Mutating a nanobody against the flagellar chaperone FliS

The target is the flagellar secretion chaperone FliS from Alcaligenaceae: MQGFGSFGARAYASVGVETKVTSSNPHALVLMLFDGALDSVQRALVCLEEKDIPGKAKAIVRADRIISEGLRASLDPSTGGQLAERLEALYDYMSRRLVVANAGNDPDALLEVQKLLRELRGAWAEISPTAQAA

The starting binder is a nanobody: QVQLQESGGGLVQAGGSLRLSCAASGNISSIPILGWYRQAPGKEREFVAAINREGSTIYADSVKGRFTISRDNAKNTVYLQMNSLKPEDTAVYYCASNFGDYWGQGTQVTVSS

Backbone model:
Amino acid sequence: MQGFGSFGARAYASVGVETKVTSSNPHALVLMLFDGALDSVQRALVCLEEKDIPGKAKAIVRADRIISEGLRASLDPSTGGQLAERLEALYDYMSRRLVVANAGNDPDALLEVQKLLRELRGAWAEISPTAQAA
Amino acid sequence: QVQLQESGGGLVQAGGSLRLSCAASGNISSIPILGWYRQAPGKEREFVAAINREGSTIYADSVKGRFTISRDNAKNTVYLQMNSLKPEDTAVYYCASNFGDYWGQGTQVTVSS
Repeated sequence: MQGFGSFGARAYASVGVETKVTSSNPHALVLMLFDGALDSVQRALVCLEEKDIPGKAKAIVRADRIISEGLRASLDPSTGGQLAERLEALYDYMSRRLVVANAGNDPDALLEVQKLLRELRGAWAEISPTAQAA
Repeated sequence: QVQLQESGGGLVQAGGSLRLSCAASGNISSIPILGWYRQAPGKEREFVAAINREGSTIYADSVKGRFTISRDNAKNTVYLQMNSLKPEDTAVYYCASNFGDYWGQGTQVTVSS
């Protein structure tokens, strides 16, 4: 995984970790970033149902931080090329949808981001461990 | 809502081993990420290890190869096996969920030279 230099340290900054994490398992780190973002989006949906607007806002900000600072920062253009560019655009789109959801208390925008994160996580989980562990 | 409680800390000589446990009051199978952090006196809290639902793990550089995180969903418990302990591992160790959404109260680990 030599194309992932200081990948782990940058990725974990978005979740309040200041210790450098050597990315001997960058596949697992990216999966955990997807899981963290998904958990935050789910919490925002629950907060909306409960009419907890401050909690919803905090959860959306956390999801956006994980996407914008963790997942986006984990992209390596030297090894990703067009895929990295497409992922960056998709992360940017999800961040914009989170802003819409926050401003309008819009569960549909949250559900859209949730669906995209699930699809991306599933594709990521399938690509790296299957190729190596098979 | 999950409440976390650490145990297993104590005093150990350099080169020794210790196993920390983190018991959860809620169902940890619904928590995607569980992890350990530590804070030495006068220093910032630092990441130690994390494990996801599927058992994939990540470690800080300073502990890789010496520490092992595991989870037992049936017992609602996360473990940190710490081997080859060094004086710089001395810290309060905290169990945390989802990168710090829920924290335990911490358990002291002291490694004497």

The site is largely helical. On FliS, a hydrophobic patch of Ala28, Leu29 and Met32 adjoins the acidic Asp35 and Asp39, with Arg62 and Arg121 nearby. The nanobody meets it with all three binding loops, CDR1 to CDR3, and part of its framework. Numbering is sequential along each chain, without an antibody scheme.

Every structure and binding verdict here comes from computation, not experiment. Each trial mutates the template, meaning the best design so far.

Trial 1 is Pro32Phe/Asn52Arg/Asn98Phe/Asp101Thr. In the template, Pro32 rests on the target's Asp35 and Asp39, and Asn52 on its Met32. Asn98 hydrogen-bonds to FliS Asp39 and Arg62, and Asp101 pairs with that arginine. The variant scores far below the template and has no reliable pose. Added bulk and lost polar partners are both plausible causes.

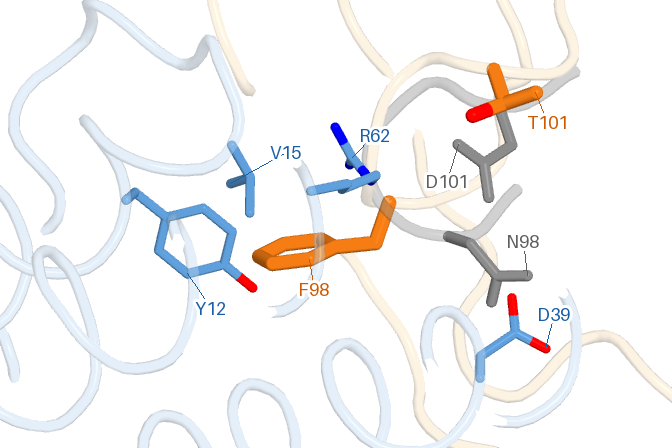
Asn98Phe/Asp101Thr laid onto the template's pose, with old side chains gray, new ones orange, and FliS Tyr12, Val15, Asp39 and Arg62 blue. Here and below, any dashes link polar atoms that lie close in one sampled model; the discussion ignores those that don't recur across predictions.

Trial 2, Asn52Ser/Phe99Tyr, changes two neighbors of FliS Met32, of which Phe99 in CDR3 also touches the target's Tyr12 and Val15. The predicted loss is large. No convincing complex emerges. A hydroxyl may sit badly in these greasy surroundings, but the serine could equally be responsible.

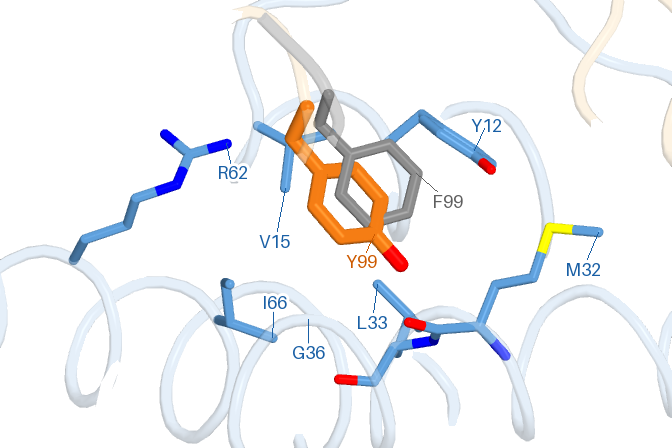
Phe99Tyr laid onto the template's pose, among FliS Tyr12, Val15, Met32 and Leu33.

Trial 3 combines Ile33Val/Glu54Trp/Ile58Asn/Asp101Glu. Both isoleucines lean on the target's Met32, while Glu54 and Asp101 form salt bridges with its Arg121 and Arg62. This is a much poorer predicted binder, and its placement is uncertain. Reduced hydrophobic cover and a missing charge pair may both contribute.

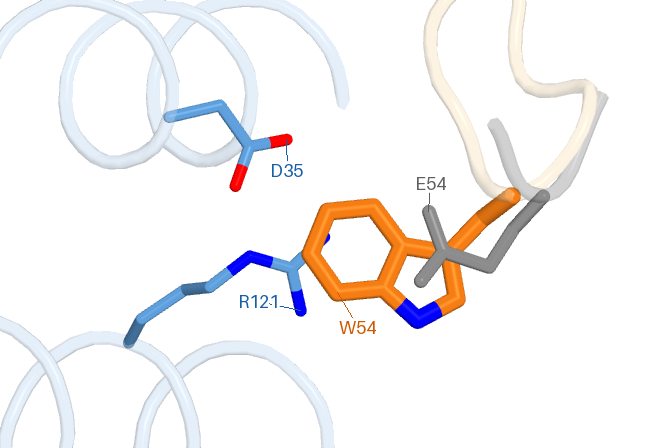
Glu54Trp laid onto the template's pose, near FliS Asp35 and Arg121.

Trial 4, Tyr102Ala, removes a CDR3 ring that only grazes FliS Arg43. It scores above the template and takes its place. The alanine makes no lasting contact, but the nanobody shifts: Tyr37 reaches the target's Thr19, Ile58 its Ser23, and Asn98 the backbone of its Gly36. Two close approaches between acidic residues also disappear, so the benefit probably comes from the repositioning.

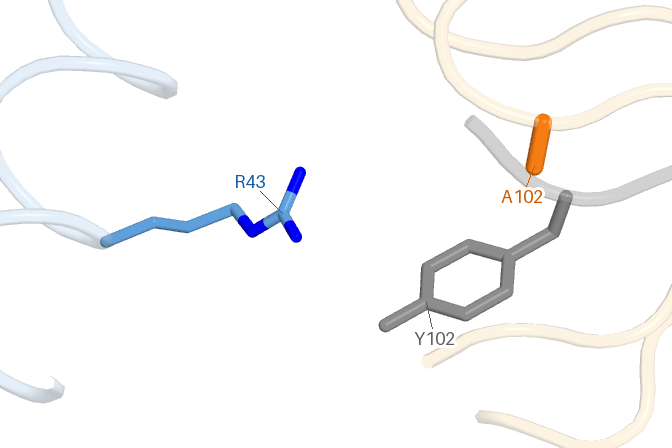
Tyr102Ala beside FliS Arg43.

Trial 5 is Asn27Tyr, at a CDR1 position with no regular partner on FliS. The result is inferior by the score. The tyrosine finds no partner in this pose either, and binder Ile58 loses the target's Ser23. These contacts explain little.

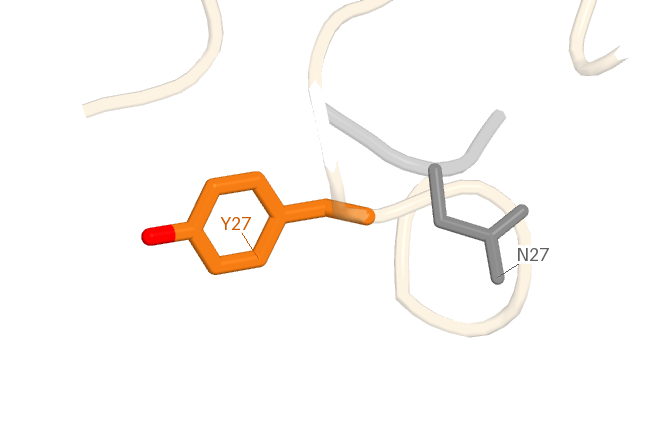
Asn27Tyr, with no FliS residue close enough to draw.

Trial 6, Ile58Leu, reshapes a CDR2 side chain lying against FliS Ser23, Ala28, Leu29 and Met32. It is predicted to destabilize the complex. Leucine keeps the last two but trades the others for the target's Asn25, and binder Asn98 loses its bond to FliS Gly36. Branching seems to matter here as well as hydrophobicity.

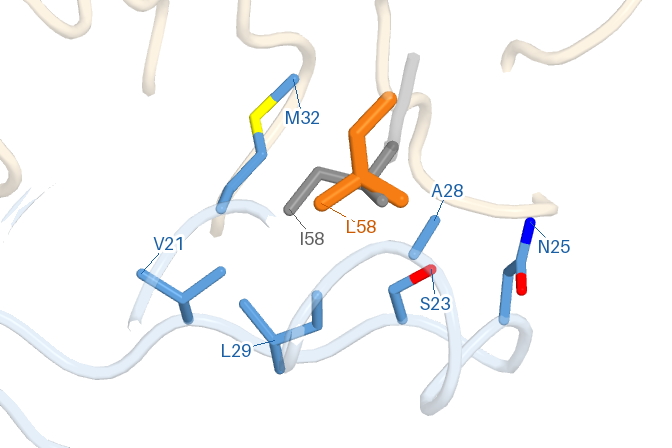
Ile58Leu among FliS Ser23, Asn25, Ala28, Leu29 and Met32.

Trial 7 is Asn52Thr, where the CDR2 asparagine rests on FliS Met32. The variant scores far below the template and cannot be placed with confidence. Threonine's branch near the backbone may fit poorly, or the amide itself may be needed. The latter would also fit the arginine and serine variants, though those carry other mutations.

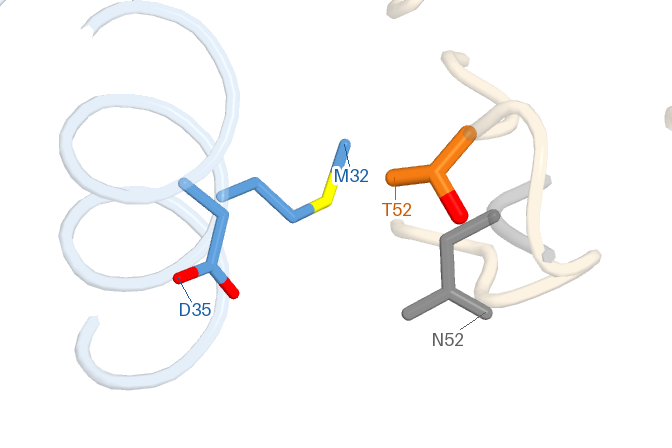
Asn52Thr near FliS Met32 and Asp35.

Trial 8 is Ser56Gly/Tyr59Ala/Asn98Val/Phe99His. The first two residues merely brush FliS, whereas Asn98 bonds to its Gly36, Asp39, Ser40 and Arg62, and Phe99 nestles among its Val15, Val21, Met32 and Leu33. A large predicted loss follows, with no dependable pose. The CDR3 mutations are the likelier culprits, since they put a nonpolar group among polar partners and a polar ring among nonpolar ones.

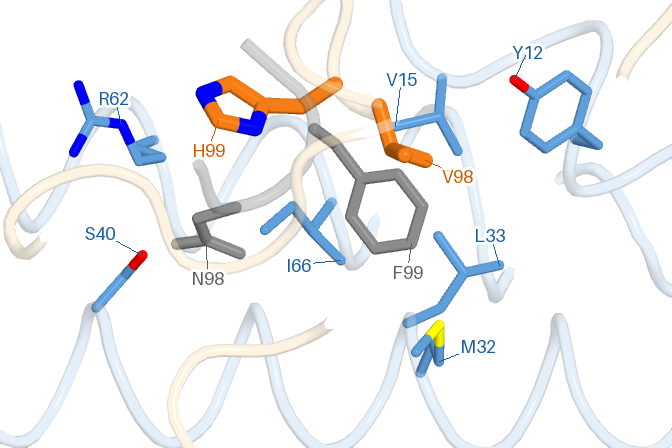
Asn98Val/Phe99His with FliS Val15, Met32, Leu33, Ser40 and Arg62.

Trial 9 is Asn27Tyr/Ile31Phe/Pro32Ser/Phe99Trp. Binder Asn27 and Ile31 have no stable contacts, Pro32 lies on FliS Asp35 and Asp39, and Phe99 occupies the hydrophobic patch. This better predicted binder becomes the template. In a shifted pose, Tyr27 reaches the target's Val46, and Phe31 spreads over its Asp35, Leu38, Asp39 and Arg118. Trp99 stays in the patch and hydrogen-bonds to the backbone of FliS Met32, as an indole NH can and a phenyl ring cannot. Ser32 makes little contact, but binder Ser29 and Asn52 gain bonds to FliS Asp39 and Asp35, respectively. Broader aromatic coverage probably helps, though no single mutation can take the credit.

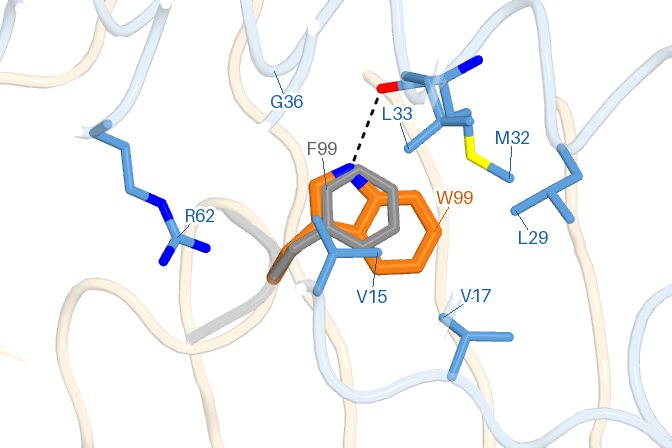
Phe99Trp among FliS Val15, Val17, Leu29, Met32 and Leu33.

Trial 10 is Ser56Leu/Ala102Tyr. Ser56 in CDR2 skims FliS Leu31 and Met32, while Ala102 has no consistent partner. The pair is predicted to stabilize the complex and is carried forward. Leu56 covers the target's Ala28, Leu31 and Met32, a natural match for a nonpolar side chain. The restored Tyr102 now lies against FliS Arg43, Tyr27 gains a backbone hydrogen bond to that arginine, and Asp101 pairs with the target's Lys58. Either mutation could drive the gain, and the value of Tyr102 may depend on the pose.

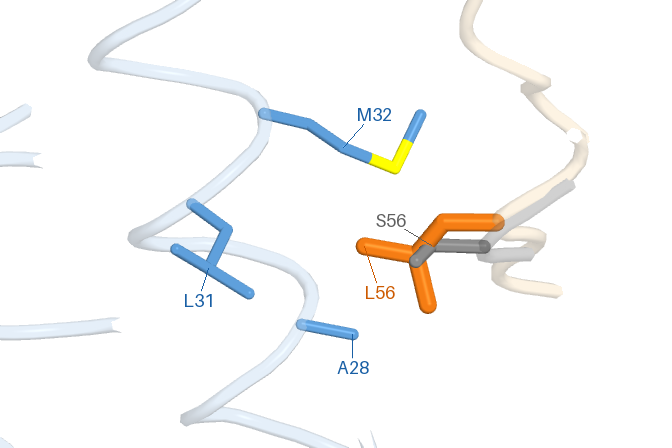
Ser56Leu beside FliS Ala28, Leu31 and Met32.

Trial 11, Tyr27Ser, removes the ring lying on FliS Arg43 and Val46. It scores below the template. Serine holds neither residue, binder Ser29 loses its bond to FliS Asp39, and binder Phe31 loses part of its footprint. Tyrosine, unhelpful in trial 5, appears to brace CDR1 once the target is within reach.

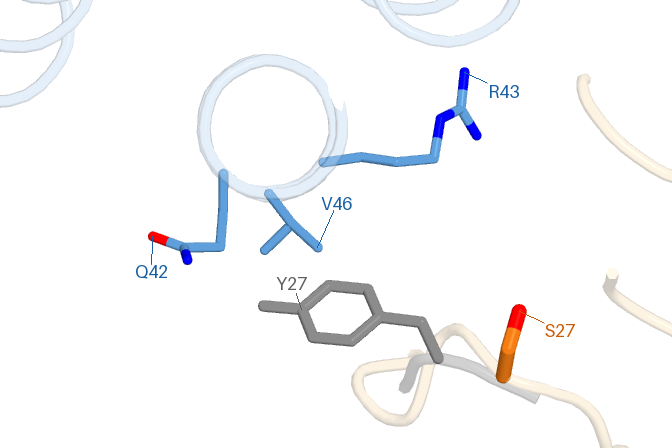
Tyr27Ser near FliS Gln42, Arg43 and Val46.

Trial 12, Asn98Ile, replaces the residue bonded to FliS Gly36, Asp39, Ser40 and Arg62. The variant is far inferior by the score. The pose shifts, those bonds vanish, and isoleucine only brushes the target's Tyr12 and Val17. Asparagine's amide, which both donates and accepts hydrogen bonds, likely holds CDR3 in register.

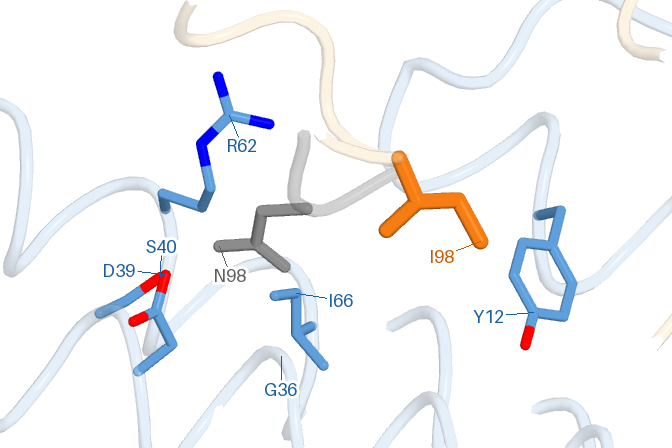
Asn98Ile with FliS Tyr12, Gly36, Asp39, Ser40 and Arg62.

Trial 13, Ile33Phe, enlarges a CDR1 residue touching FliS Met32 and Asp35. It gives a poorer predicted binder. The ring keeps only the aspartate, while Tyr27 loses its hydrogen bond to the target's Arg43 and Asp101 its bridge to the target's Lys58. Phenylalanine may be too bulky to sit where isoleucine does.

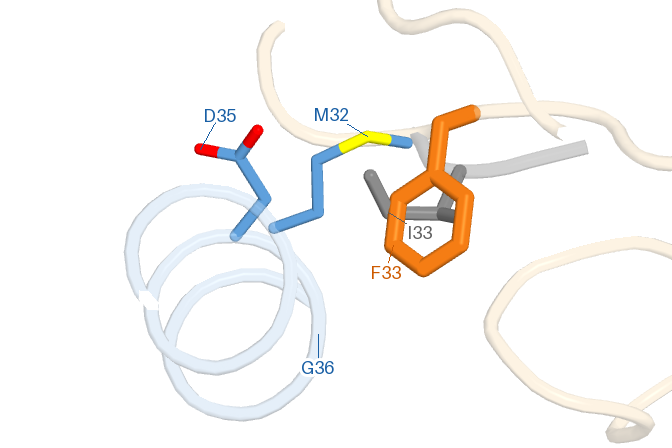
Ile33Phe near FliS Met32, Asp35 and Gly36.

Trial 14 is Ile33Glu/Asn98Thr/Gly100Leu/Asp101Gly. In the template, Ile33 touches FliS Met32 and Asp35, Asn98 holds its polar network, Gly100 grazes FliS Glu18 and Arg62, and Asp101 pairs with FliS Lys58. The predicted loss is large. The nanobody moves, leaving Glu33 on the target's Tyr12 and Thr98 on its Gly16, while Leu100 and Gly101 make little or no contact. Losing Asn98 could suffice, though adding an acid near FliS Asp35 may also hurt.

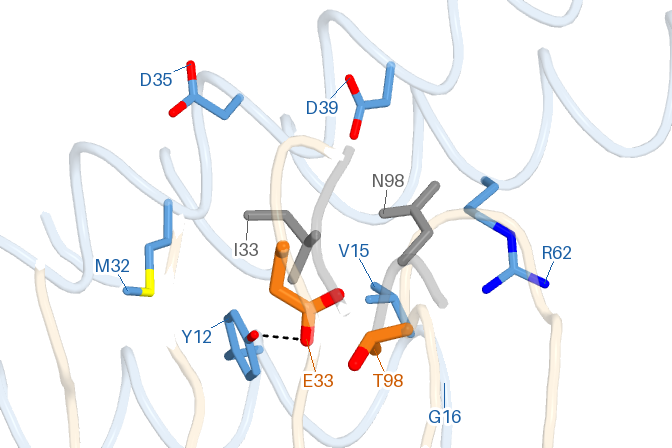
Ile33Glu/Asn98Thr with FliS Tyr12, Gly16, Met32, Asp35 and Asp39.

Trial 15, Asp101Trp, replaces the CDR3 acid that pairs with FliS Lys58 and rests against its Arg62. The variant scores below the template. Tryptophan touches the target's Ser40, Arg43, Ala59 and Arg62 but gives up the salt bridge. Along this basic edge, a matching charge seems worth more than extra surface.

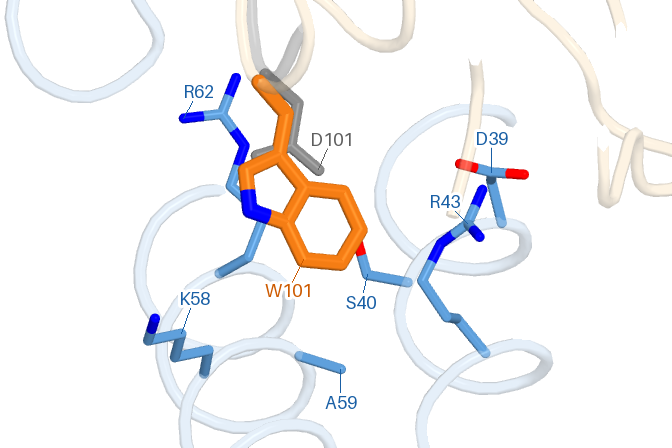
Asp101Trp among FliS Ser40, Arg43, Lys58, Ala59 and Arg62.

The best design is the one from trial 10, a far better predicted binder than the start, with a confidently modelled interface. It carries Asn27Tyr/Ile31Phe/Pro32Ser/Ser56Leu/Phe99Trp: QVQLQESGGGLVQAGGSLRLSCAASGYISSFSILGWYRQAPGKEREFVAAINREGLTIYADSVKGRFTISRDNAKNTVYLQMNSLKPEDTAVYYCASNWGDYWGQGTQVTVSS

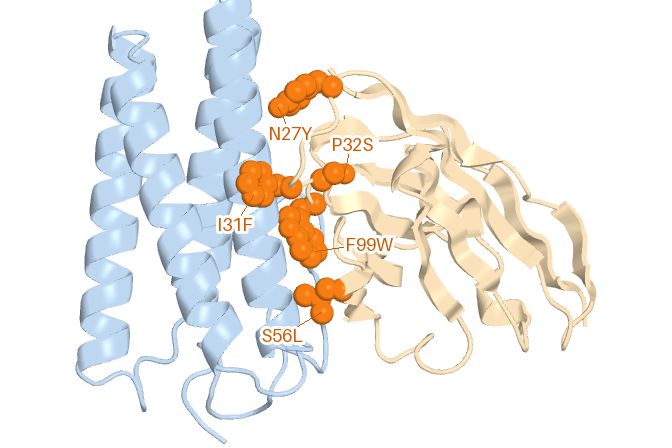
The final complex, with FliS pale blue, the nanobody pale orange, and side chains that differ from the start as orange spheres.

The predictions favor a binder that surrounds FliS Met32 with well-fitted hydrophobic side chains: isoleucine at binder positions 33 and 58, leucine at 56 and tryptophan at 99. Aromatics at 27 and 31 extend the interface toward the target's Val46 and Leu38. Support for Phe31, Leu56 and Trp99 comes only from combined mutations, and Tyr27 appears useful only when it can reach FliS.

Around that core, the predictions favor specific polar partners: Asn98 for the target's Gly36, Asp39 and Ser40, Asn52 for its Asp35, and acids at binder positions 101 and 54 for its Lys58 and Arg121. Above all they argue against replacing either asparagine, and also against a bulky ring at 33, different branching at 58, or trading the charge at 101 for size.